# Designing a minibinder for glycine cleavage system H protein

The target is glycine cleavage system H protein from Chromohalobacter salexigens.

Target sequence: MSHIPANLRYTDSHEWVLDNGDGTVTIGITDHAQEALGDVVFVELPETGRELDAGEEFGVIESVKAASDLYLPLSGEIIAVNESLEDAPETVNDNPYEDGWIIKLKLAEPEALESLLDATAYDALVSAEED

Starting binder: SEEERRLAEEFRRRVRVVYREVDEILERYRGILGKEVLFGLVRESQKRGVRIAREVLGGNRRLFREQKRRLFRPFLPYFRRALQ

Modelled complex:
């Protein structure tokens, strides 16, 4: 069973979003997504300073089994990337919700957070995918 | 630029040891060591390559990421061989 923290927001493409409380968010992939991917061996990180729209690809996670595009949950500017994933991409598997974060984003519209799935809605989505 | 080309060439020269090492590990120990152990050894080899990239290219973030991507593409087949 995958772990779904109650304090996060989620997308239907399996990104999680932490509201940092200052107009910025932290973004990564869920425990469900890392389990489905298997052993992560490469993470392609974006450049900081890029402004992107919600739904745009911002990076790639590559496992032995598959490659998965990462989609921006909300419009904004990439203000940080997790440099440690350059050295230790398996952190995404080992600790997806903490050390395994991928980017930090300064939101164009902070109120857009309300459009994302809460933990209950995401749990329903994941349960439907598992049969 | 010419400086970037020189650094990339130095990185590729130094990383050649890493490619030789991982080939030798897989050639000698496939069928002898467990798949998880082999996979871990391949991962350690990849990490050594990233360390070399940081030492040689760490002052140029764009070049570091470009050359690291080039390093990782050949490693995917090594990871897959470890699991066969």
């Amino acid at each position: 069973m995958s772990h779904i923290p109650a304090n996060l927001r989620y997308t239907d493409s399996h990104e999680w979003v932490l509201d940092n409380g200052d107009g910025t968010v932290t973004i990564g992939i869920t425990d469900h997504a890392q389990e489905a991917l298997g052993d992560v061996v490469f993470v392609e990180l974006p450049e900081t300073g890029r402004e992107l729209d919600a739904g745009e690809e911002f990076g790639v996670i590559e496992s032995v089994k598959a490659a998965s595009d990462l989609y921006l949950p909300l419009s904004g500017e990439i203000i940080a990337v997790n440099e440690s994933l350059e050295d230790a991409p398996e952190t995404v598997n080992d600790n997806p919700y903490e050390d395994g974060w991928i980017i930090k984003l300064k939101l164009a519209e902070p109120e857009a957070l309300e459009s994302l799935l809460d933990a209950t809605a995401y749990d329903a989505l994941v349960s439907a995918e598992e049969d | 630029s010419e400086e970037e080309r020189r650094l990339a060439e130095e990185f590729r020269r130094r990383v050649r040891v890493v490619y030789r090492e991982v080939d030798e590990i897989l050639e000698r120990y496939r069928g002898i060591l467990g798949k998880e152990v082999l996979f871990g050894l391949v991962r350690e080899s990849q990490k050594r390559g990233v360390r070399i990239a940081r030492e040689v290219l760490g002052g140029n973030r764009r070049l570091f990421r470009e050359q690291k991507r080039r390093l990782f593409r050949p490693f995917l087949p090594y990871f897959r061989r470890a699991l066969q």

All structures and outcomes here come from computation, and none from measurement.

## Design 1

How does the starting binder respond to F64Y and F79H?

Prediction: Affinity decreases sharply, with no reliable pose. In the starting design, which remains the incumbent, these helix 3 phenylalanines rest against target E86 and V41, respectively. Both new rings are more polar, but their effects cannot be separated here.

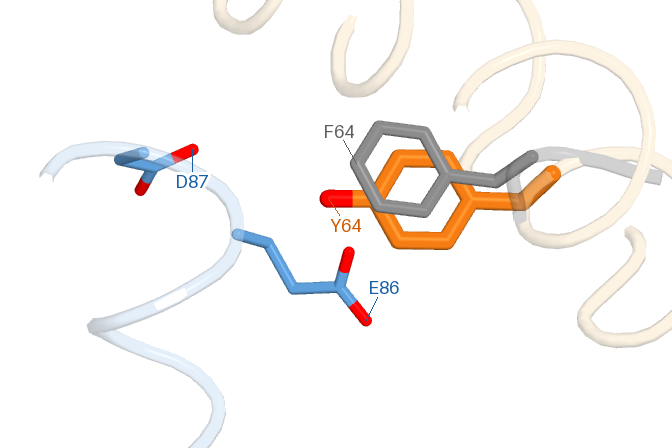
F64Y overlaid on the earlier pose near target E86 and D87, with the old side chain gray, the new one orange and target residues blue. These views use one predicted model apiece and draw its polar contacts as dashes; the text counts only contacts that most of the models share.

## Design 2

What follows from R61H and F64H in the binder?

Prediction: Affinity decreases. Binder R61 loses its salt bridge to target E83, and F64 its packing on E86. Neither histidine finds a lasting partner, perhaps for lack of reach, although binder F79 gains contact with target V64.

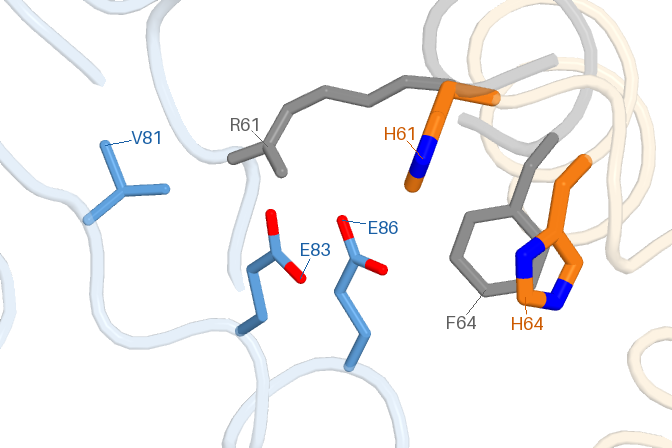
R61H and F64H beside target V81, E83 and E86.

## Design 3

What does binder replacement F64Y do alone?

Prediction: A large decrease in affinity follows, and docking becomes uncertain. Tyrosine only adds a hydroxyl, so the ring's position against target E86 may leave little room for an extra polar group.

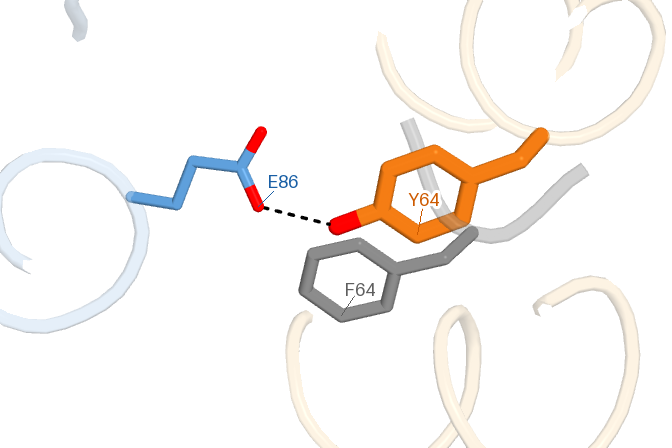
F64Y beside target E86.

## Design 4

How does the binder fare with V50Y and F72T?

Prediction: Affinity decreases greatly, leaving no dependable pose. Binder V50, in helix 2, lies against target D87, while F72, in helix 3, packs on target F42. Tyrosine could crowd the first site, or threonine could underfill the second.

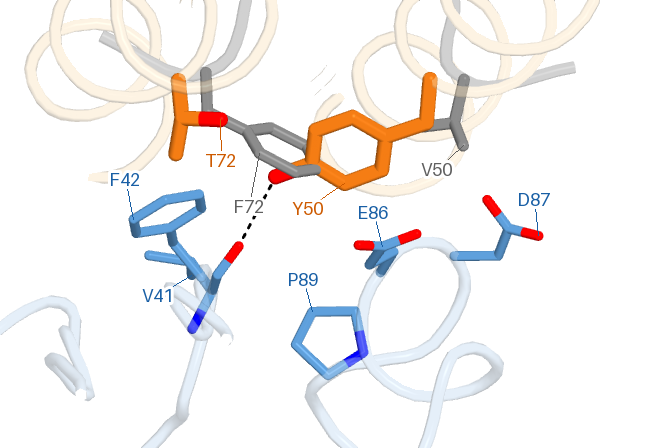
V50Y and F72T with target V41, F42, E86, D87 and P89.

## Design 5

What happens with binder replacements K47R and F72H?

Prediction: Affinity increases, making this the incumbent. In helix 2, R47 keeps lysine's salt bridge to target E90, adds packing on D87 and hydrogen-bonds to its backbone. Binder H72 still packs on target F42. Arginine's broader charged group may help, though neither replacement is isolated. The gain comes despite binder V50 leaving target D87 and binder R73 losing its salt bridge to target E62.

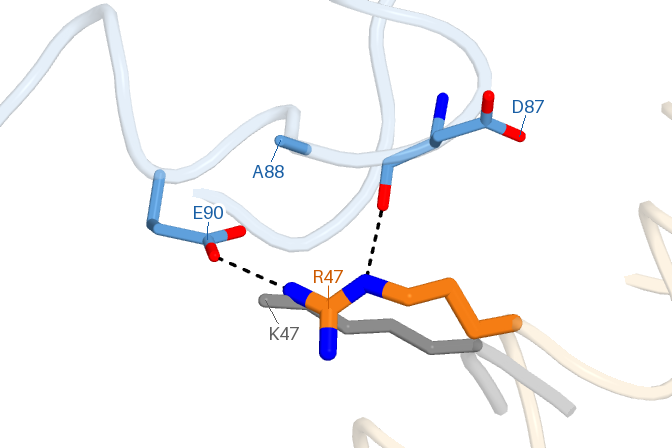
K47R with target D87, A88 and E90.

## Design 6

What is the effect of K68L in binder helix 3?

Prediction: Affinity increases, and L68 is carried forward. Leucine gives up lysine's salt bridge to target E86 but keeps the packing, while binder R61 picks up a salt bridge to E86. Binder R69 and H72 gain packing on target E44 and E62, respectively. Leucine may suit the carbon portion of E86, leaving its charge to arginines.

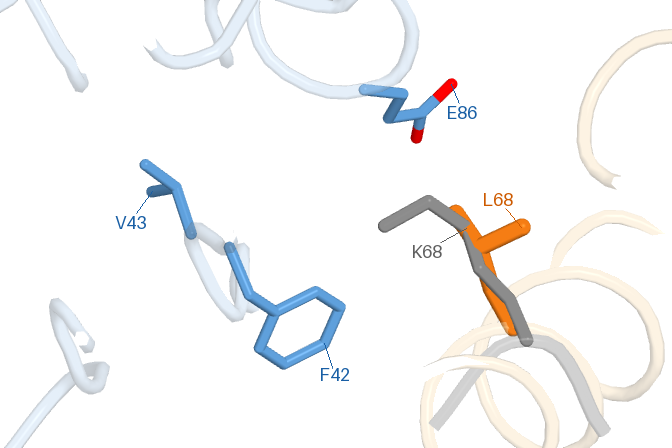
K68L with target F42, V43 and E86.

## Design 7

Where do F39E and R54Q in binder helix 2 lead?

Prediction: Affinity decreases steeply, and no convincing pose emerges. Binder F39 packs on target loop residues D39 and V64, and R54 forms salt bridges with target E86 and D87. The pair removes a positive charge and adds a negative one facing an acidic surface, so either could contribute.

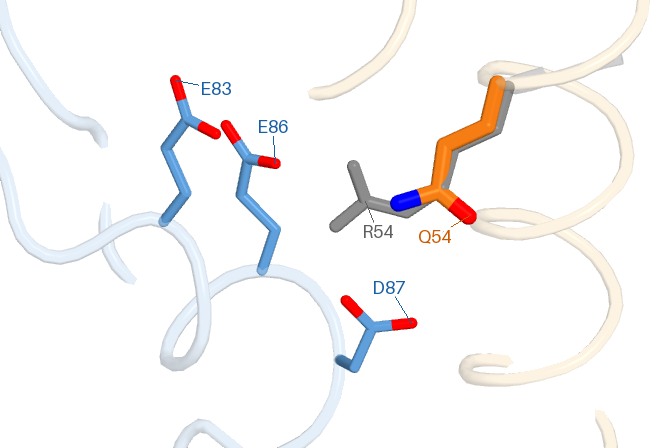
R54Q overlaid on the earlier pose near target E83, E86 and D87.

## Design 8

What does F79H alone do to the incumbent binder?

Prediction: The decrease in affinity is large, with no trustworthy pose. Binder F79 rests on V41 in a target strand. A valine side chain offers no hydrogen-bonding partner, so smaller, polar histidine is probably a poor match.

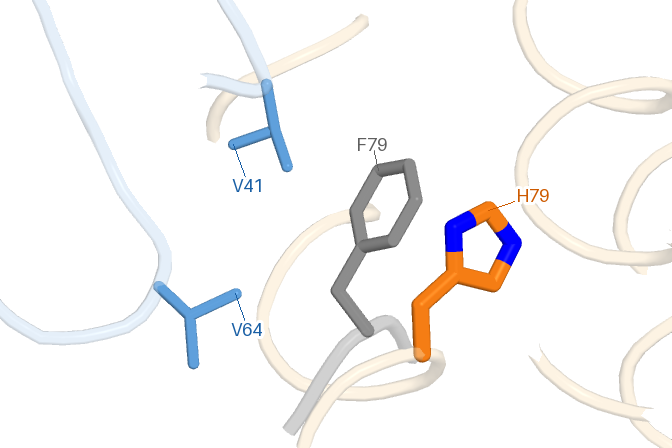
F79H overlaid on the earlier pose near target V41 and V64.

## Design 9

How does D23E in binder helix 1 affect the outcome?

Prediction: Affinity increases, giving a new incumbent. Neither side chain touches the target consistently, and packing is lost between binder R69 and target F42 and E44, and between binder H72 and target E62. The contacts do not explain the gain, though glutamate generally favors helices more than aspartate does.

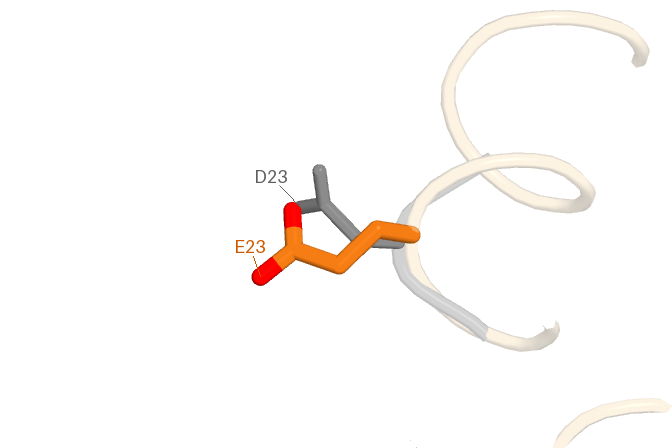
D23E, with no target residue close enough to draw.

## Design 10

What comes of binder replacements E36R and P74V?

Prediction: Affinity increases, and both are kept. Neither original residue has a steady target contact. R36, in helix 2, now forms a salt bridge with target D39, while V74 still has no partner but might regularize helix 3 by removing proline. Binder R69 regains packing on target F42, and H72 trades packing on target V41 for E62. Either replacement could account for the gain.

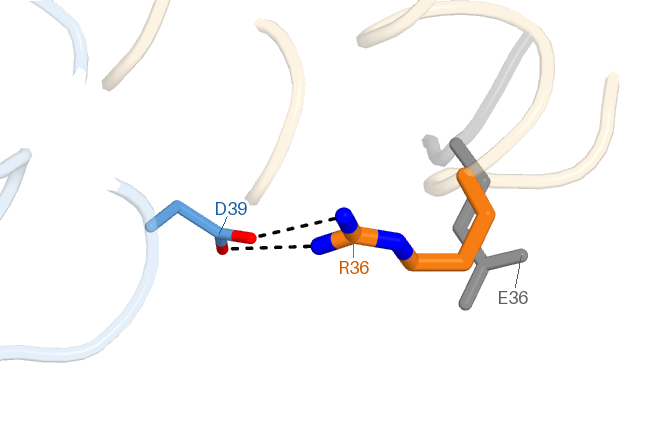
E36R beside target D39.

## Design 11

How do V17E and R47H change the binder?

Prediction: Affinity is essentially unchanged, so the incumbent stays. Binder position 17, in helix 1, has no steady target contact either way. H47 hydrogen-bonds to target E90, replacing arginine's salt bridge there and its bond to the D87 backbone. A new hydrogen bond from binder R54 to the backbone of target E83 may compensate.

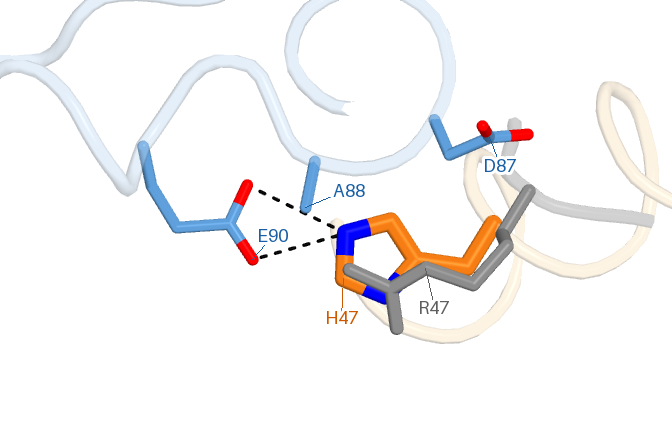
R47H with target D87, A88 and E90.

## Design 12

What results from F39L and R61A in the binder?

Prediction: Affinity decreases. Binder L39 still packs on target D39 but no longer on V64, and A61 cannot make arginine's salt bridges to target E83 and E86. These losses apparently outweigh new packing by binder R47 and V50 on target D87 and E86, respectively.

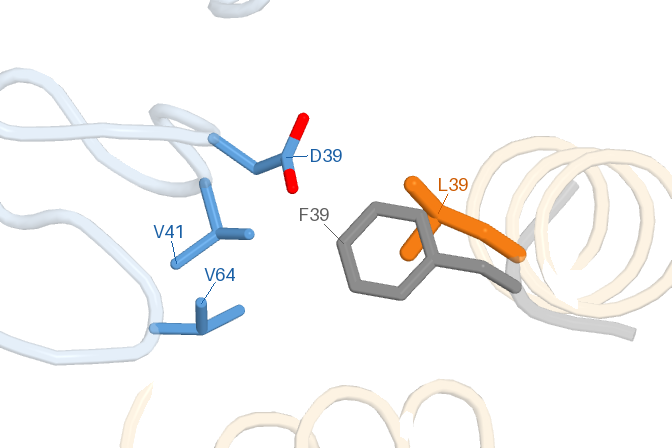
F39L with target D39, V41 and V64.

## Design 13

What do binder replacements R43Y and L76I bring?

Prediction: Affinity decreases markedly, and the pose becomes unreliable. Binder R43, in helix 2, hydrogen-bonds to the backbone of target V40, and packs and pairs its charge with E90. L76, in helix 3, only grazes target V41, E62, S63 and V64. Losing arginine is the likelier cause, but this is not isolated.

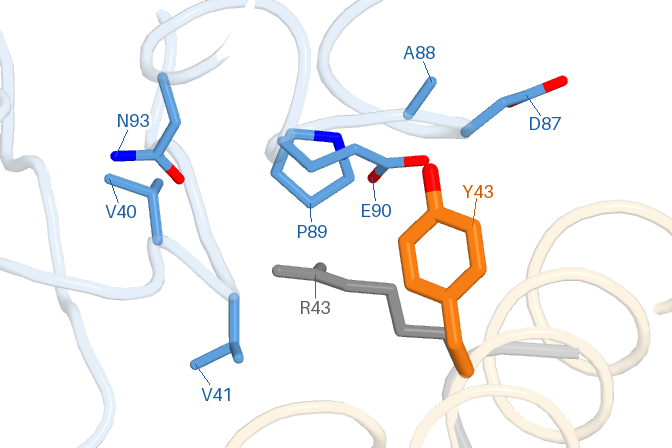
R43Y overlaid on the earlier pose near target V40, V41, E90 and their neighbors.

## Design 14

How does the binder respond to R54M and F79R?

Prediction: There is a large decrease in affinity, without a credible pose. Methionine cannot maintain the salt bridges from binder R54 to target E86 and D87, and arginine puts charge where binder F79 meets nonpolar target V41. Both changes plausibly hurt.

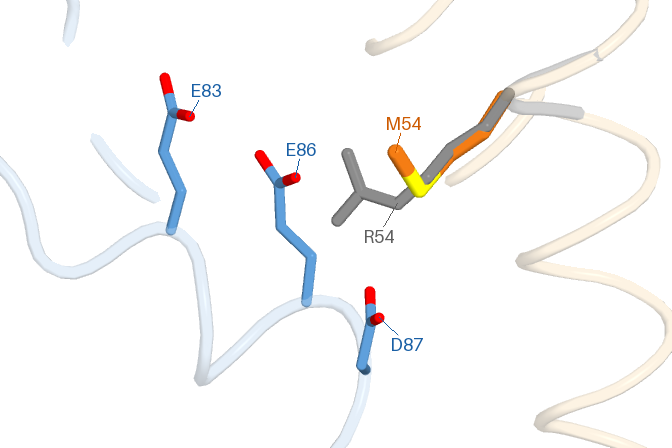
R54M overlaid on the earlier pose near target E83, E86 and D87.

## Design 15

What does binder replacement R54Q do by itself?

Prediction: Affinity decreases. Shorter, neutral glutamine loses the salt bridges to target E86 and D87 and finds no steady substitute. The milder decline suggests that F39E contributes in design 7, although the incumbent has since changed.

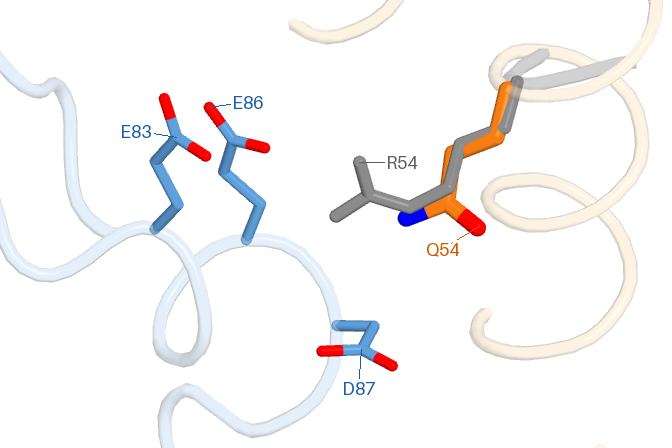
R54Q with target E83, E86 and D87.

## Design 16

What follows from R43H and V50H in binder helix 2?

Prediction: Affinity decreases sharply, with no well-defined pose. Histidine probably lacks the reach and charge with which binder R43 links target V40 and E90. Binder V50 only brushes target E86 and D87, but a larger ring there could also interfere.

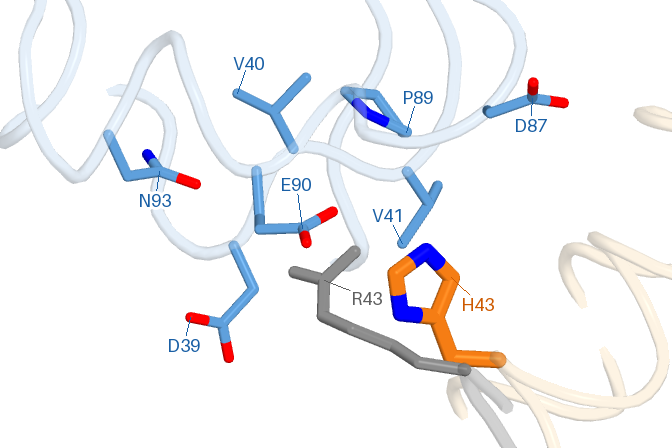
R43H with target V40, V41, E90 and their neighbors.

## What this target wants from a binder

Design 10 is the best overall, with a confidently modelled interface and far higher predicted affinity than the start. It carries D23E, E36R, K47R, K68L, F72H and P74V.

Final binder: SEEERRLAEEFRRRVRVVYREVEEILERYRGILGKRVLFGLVRESQRRGVRIAREVLGGNRRLFREQLRRLHRVFLPYFRRALQ

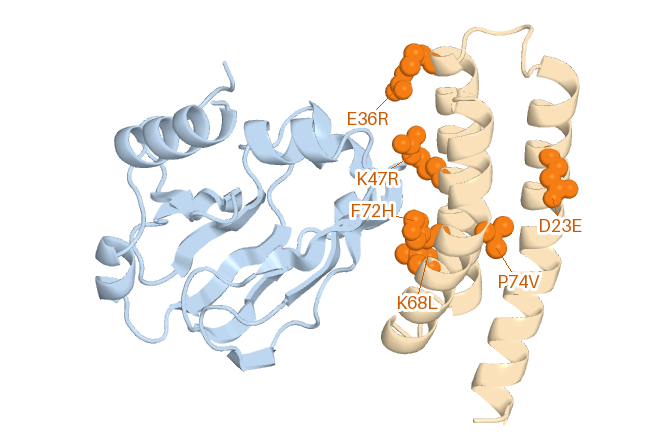
The final complex, with the target pale blue, the binder pale orange and side chains that differ from the start as orange spheres.

The predictions favor arginines facing the target's acids: binder R36 at target D39, R43 and R47 at E90, R54 at E86 and D87, R61 at E83 and E86, and R69 at E44. Of these, only R54 is tested alone, and position 47 tolerates histidine in one paired design. Binder Q46, R65 and R80 add untested hydrogen bonds to the target backbone.

They also favor nonpolar packing: binder F64 and L68 on target E86, F79 on V41, and F39 and L83 on V64. Binder position 72 accommodates a ring against target F42, with histidine also hydrogen-bonding to E62.

The clearest changes to avoid in the binder are F64Y, F79H and R54Q, each of which decreases predicted affinity alone. Replacing F39, R43 or R61, or enlarging V50, also looks unfavorable, though that evidence comes only from paired replacements.